# Designing a minibinder for a polymerase beta nucleotidyltransferase domain

The target is a polymerase beta nucleotidyltransferase domain-containing protein from Aquificales.

Target sequence: MRLYDFEKKALKRIFEDFDGEIYIFGSRLKNDKKGGDIDIILKPKKKLFLKDILKIQAKYFLLTDTNIDIIQYDENNPFIKEVMKNAKKLDLSSL

Starting binder sequence: MFIEELKELIDRIPLSDVRSLARDMAEFFRNYGRDPDIYYEAVKVIFESLKKKLEEKGEEIEEEDLAIIVFAIFRLALRALRR

Every structure and effect on binding described here is a computed prediction, and none has been measured.

## The binder's loops and helices 3 and 4

What happens when E60Q, in a binder loop, and D65V, in helix 4, remove two negative charges? The first template, the starting design, has no reliable placement on the target, so neither old residue has a known partner. The variant ranks worse. It has no dependable pose either, so contacts cannot say why.

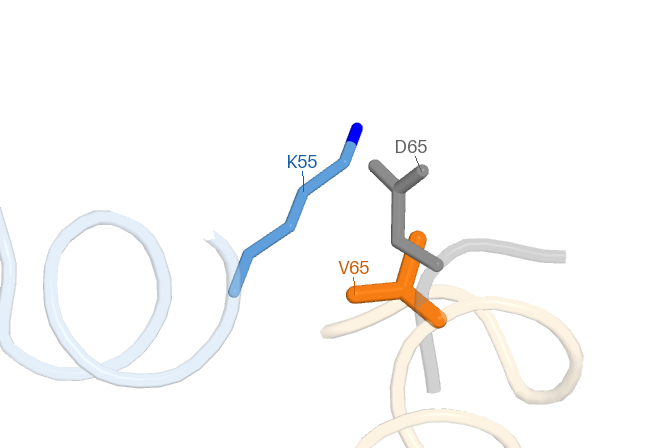
D65V beside target Lys55, with the old side chain gray, the new one orange and target residues blue. Only one of the repeated predictions is pictured each time, with dashes for its possible hydrogen bonds; some don't hold up in repeat predictions, and the text doesn't count them.

How about E59Y, which puts an aromatic ring in the same loop, where Glu59 has no assigned contacts? Predicted binding is weaker. The binder remains unplaced, and the template stays as it is.

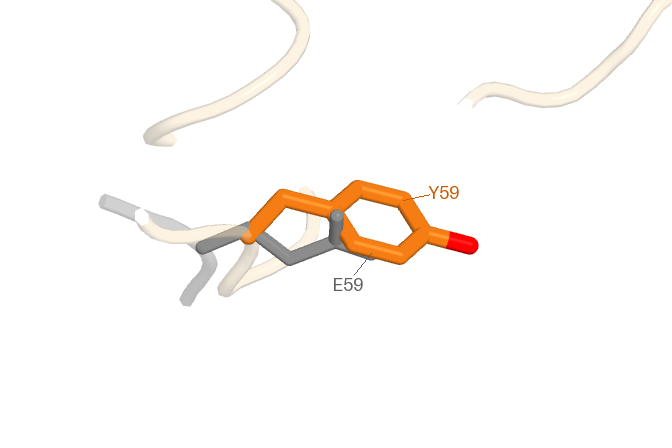
E59Y, with the old binder laid onto the new pose and no target residue close enough to be drawn.

Does the position of a side chain's branch matter? I69L moves it in helix 4, where Ile69 has no known partner. This is a poorer predicted binder, again with no interface to interpret.

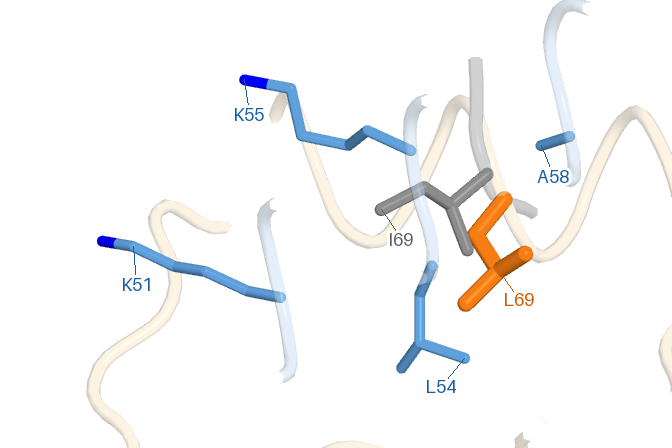
I69L with target Lys51, Leu54, Lys55 and Ala58.

What does L54M do, replacing an unplaced leucine in binder helix 3 with a more flexible chain? It ranks worse, and the geometry is too uncertain to explain the loss.

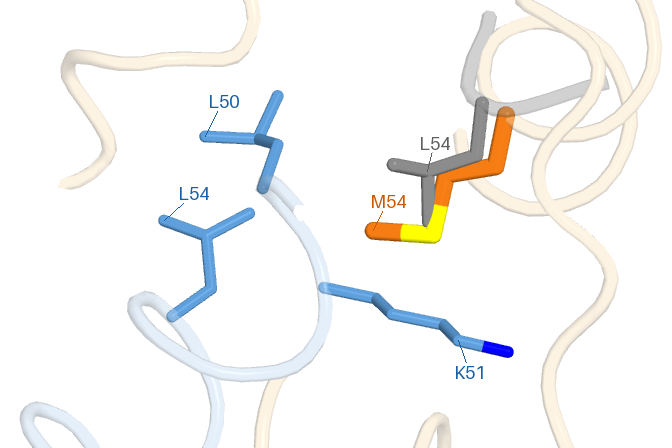
L54M with target Leu50, Lys51 and Leu54.

How do L54I, E60D and I69A fare together, reshaping one side chain and shortening two, all without established contacts? The combination weakens predicted binding. No clear pose appears, and no single substitution can be blamed.

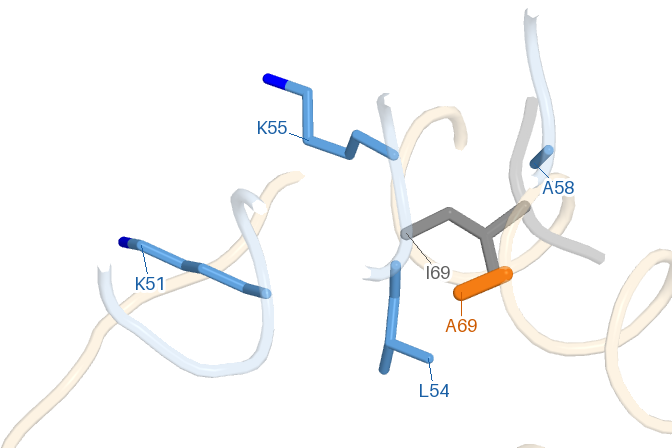
I69A with target Lys51, Leu54, Lys55 and Ala58.

And L15M, in the loop before helix 2, where the partners of Leu15 are likewise unknown? The result is a poorer predicted binder that still lacks a settled position. The starting design remains the template.

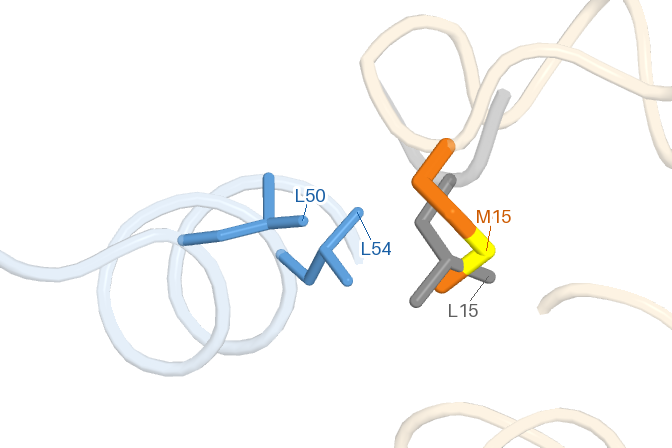
L15M with target Leu50 and Leu54.

## Binder helices 2, 3 and 4

What comes of V18L in helix 2 with R79K in helix 4, two conservative substitutions at residues with no known contacts? Predicted binding is stronger, and this pair becomes the template. The binder now has a well-defined pose. Leu18 rests against target Leu54, Gln57 and Ala58. Lys79 lies on target Phe61 and forms a salt bridge and a backbone hydrogen bond with target Asp65. Leucine's longer reach may fill a gap, and lysine may fit the acidic loop more neatly, but this step cannot divide the credit.

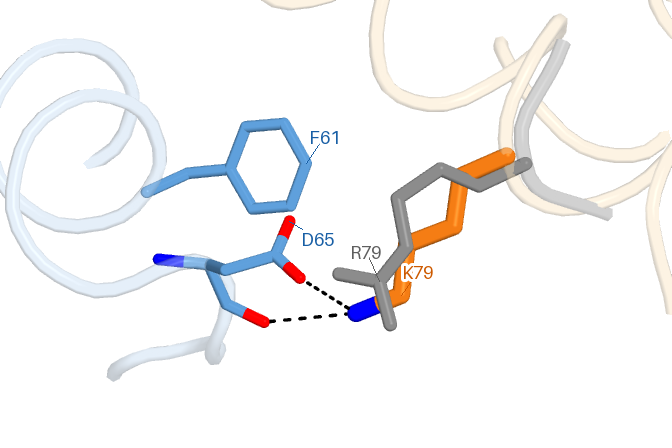
R79K with target Phe61 and Asp65.

Binder Leu54 sits against target Leu50 and Lys51 in this pose, so what does L54Y do there? It ranks far worse, and the defined pose is lost. The ring may be too bulky. Since methionine also ranked worse in the starting design, leucine's particular shape probably matters as well as its size.

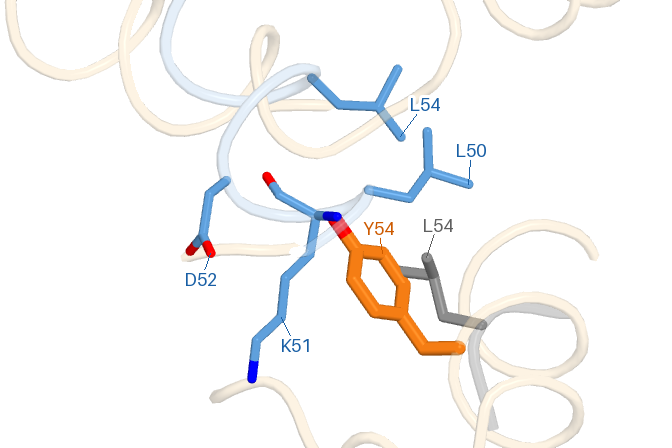
L54Y, laid onto the earlier design's pose, with target Leu50, Lys51, Asp52 and Leu54.

What follows from combining L18Y, R19Y and D65V? Leu18 covers the target helix around Leu54, Arg19 forms salt bridges with target Asp37 and Asp69 while touching Asn67, and binder Asp65 pairs with target Lys55. Predicted binding is far weaker, with no reliable placement left. Removing complementary charges while crowding position 18 is a plausible cause, though the effects cannot be separated.

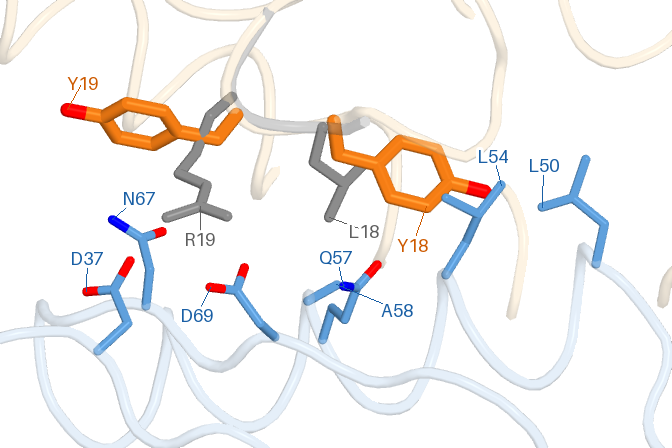
R19Y and L18Y, laid onto the earlier design's pose, with target Asp37, Leu50, Leu54, Gln57, Ala58, Asn67 and Asp69.

Lys79 has both a nonpolar contact with target Phe61 and polar bonds to target Asp65, so how does K79L compare? It is a much poorer predicted binder, and its pose becomes uncertain. Leucine could cover a ring but cannot supply a salt bridge or a side-chain hydrogen bond, which suggests that lysine's charged tip matters.

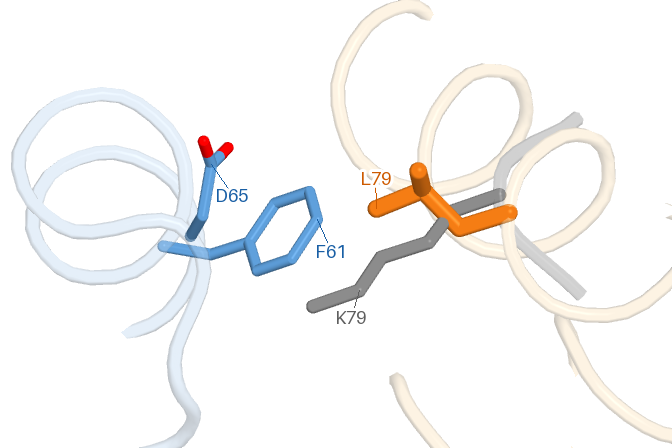
K79L with target Phe61 and Asp65.

What about I68Q, at a helix 4 residue that leans on target Lys59? The variant ranks far worse and no longer docks convincingly. A lysine has a long hydrocarbon stem beneath its charge, and isoleucine probably covers that stem better than polar glutamine does.

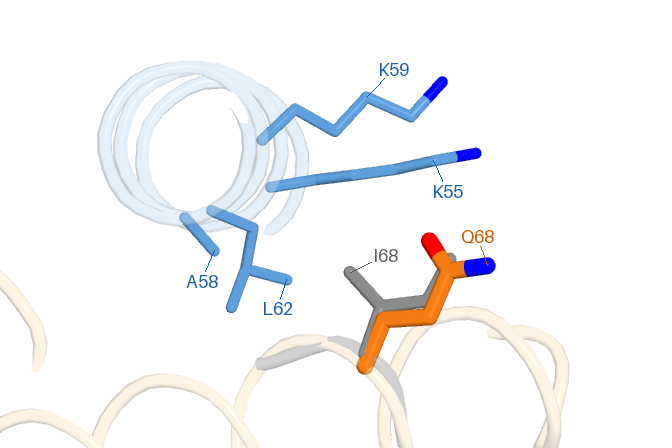
I68Q, laid onto the earlier design's pose, with target Lys55, Ala58, Lys59 and Leu62.

## The two ends of the target helix

Binder Leu76 touches target Phe61, so what difference does L76M make? Predicted binding strengthens, and Met76 joins the template. Its partner is still Phe61, so the contacts alone do not explain the gain. A flexible, sulfur-containing chain may settle more closely against the ring.

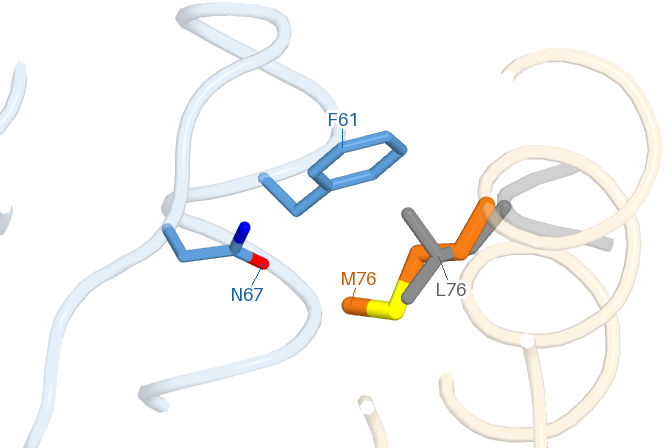
L76M with target Phe61 and Asn67.

At the helix's other end, how does L15I affect a binder loop residue that touches target Leu50? This variant ranks better and is carried forward. Ile15 reaches target Leu54 as well as Leu50. Given the earlier loss with methionine, a compact shape branching near the backbone seems to suit this patch.

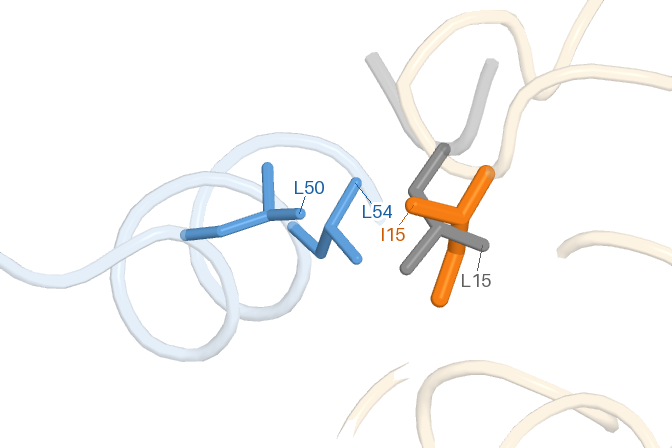
L15I with target Leu50 and Leu54.

What happens when F71K, I73L and R75A arrive together in helix 4? Phe71 and Arg75 both lie against target Leu62, while Ile73 has no consistent target contact. The trio makes a better predicted binder and becomes the template. Lys71 keeps the Leu62 contact, presumably through its stem, Ala75 now meets target Phe61, and Leu73 still has no regular partner. Less bulk may let the helices sit closer, but none of these substitutions is tested alone.

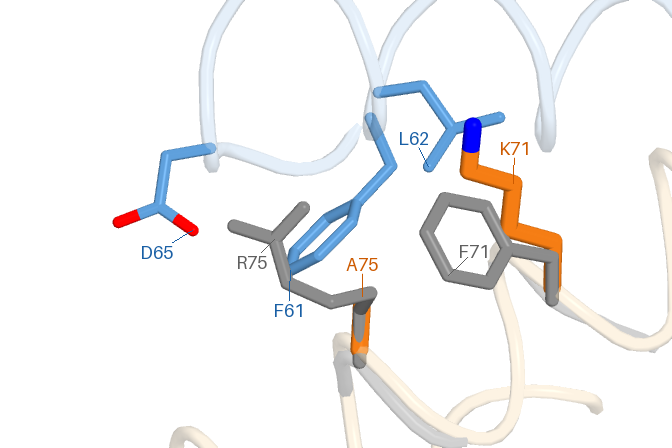
R75A and F71K with target Phe61, Leu62 and Asp65.

## Helix 4 and the flanking polar contacts

What is the joint effect of R19K, P36E and A72G? Arg19 engages target Asp37, Asp69 and Asn67, Pro36 in helix 3 makes no lasting target contact, and Ala72 nestles against target Ala58 and Leu62. Predicted binding is about the same, so the template is kept. Lys19 preserves arginine's contacts, Glu36 gains none, and Gly72 only grazes target Ala58, Phe61 and Leu62. Elsewhere, binder Ile68 picks up target Lys55 and binder Lys79 picks up Phe61. Position 19 appears to accept either positive residue, although gains and losses could be cancelling.

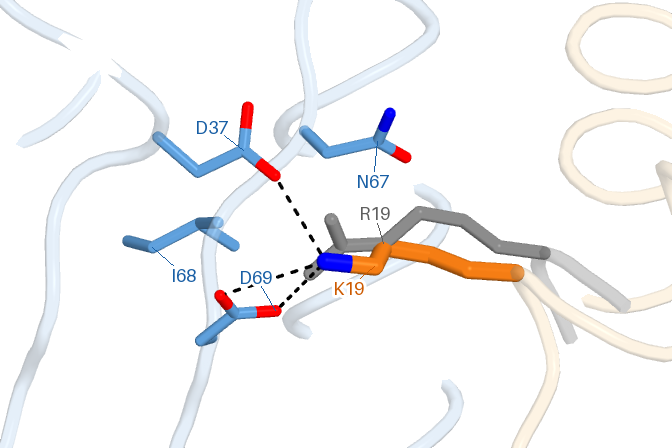
R19K with target Asp37, Asn67, Ile68 and Asp69.

How does helix 4 respond to I68E, I69Y and A72V? Ile68 lies along target Lys59, Ile69 against target Leu54 and Lys55, and Ala72 against target Ala58 and Leu62. The design ranks far worse and loses its clear placement. Glutamate could in principle pair with Lys59, but like glutamine it gives up nonpolar cover, and the larger residues at 69 and 72 may push the helices apart. Any of these could be responsible.

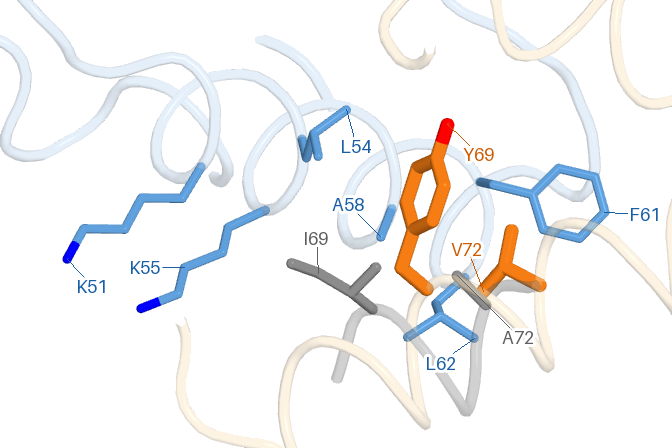
A72V and I69Y with target Lys51, Leu54, Lys55, Ala58, Phe61 and Leu62.

What do R19E, K57R and E59Y do as a set? Arg19 pairs with target Asp37 and Asp69, and binder Lys57 touches target Leu50. Glu59 lies against target Phe49, Leu50 and Lys51, hydrogen bonding to the backbone of the latter two. Predicted binding is much weaker, and no trustworthy pose remains. Glu19 would probably repel the aspartates, and Tyr59 would give up a carboxylate well suited to backbone NH groups, though their separate shares and that of Arg57 are unknown.

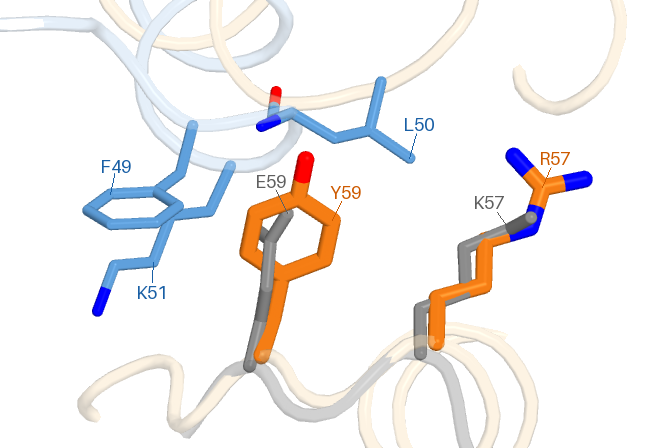
E59Y and K57R, laid onto the earlier design's pose, with target Phe49, Leu50 and Lys51.

## The interface as a whole

The best design carries L15I, V18L, F71K, I73L, R75A, L76M and R79K. It ranks far better than the start and has a confidently predicted interface.

Final binder sequence: MFIEELKELIDRIPISDLRSLARDMAEFFRNYGRDPDIYYEAVKVIFESLKKKLEEKGEEIEEEDLAIIVKALFAMALKALRR

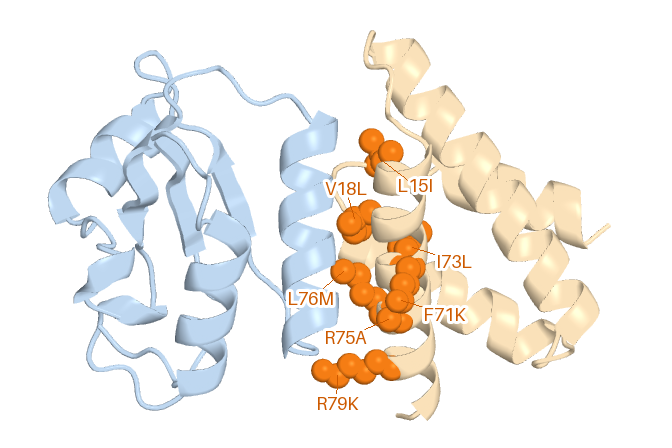
The final complex, with the target pale blue, the binder pale orange and side chains that differ from the start as orange spheres.

The predictions favor close nonpolar cover of the target helix from Leu50 to Leu62. Binder Ile15, Leu18 and Ile69 gather around target Leu54, binder Leu54 meets target Leu50 and Lys51, and Ile68 covers target Lys59. Farther along, small Ala72 and Ala75 and flexible Met76 fit around target Ala58, Phe61 and Leu62, though the evidence for the alanines comes from combined substitutions.

Around that core, the predictions favor matched polar groups: a positive residue at binder position 19 for target Asp37 and Asp69, Lys79 for target Asp65, binder Asp65 for target Lys55, and Glu59 for the backbone of target Leu50 and Lys51.

The clearest things to avoid, each tested alone, are tyrosine at binder position 54 or 59, polar glutamine at 68 and uncharged leucine at 79. With less certainty, the predictions also argue against extra bulk at 18, 69 and 72, and against removing or reversing the charges at 19 and 65.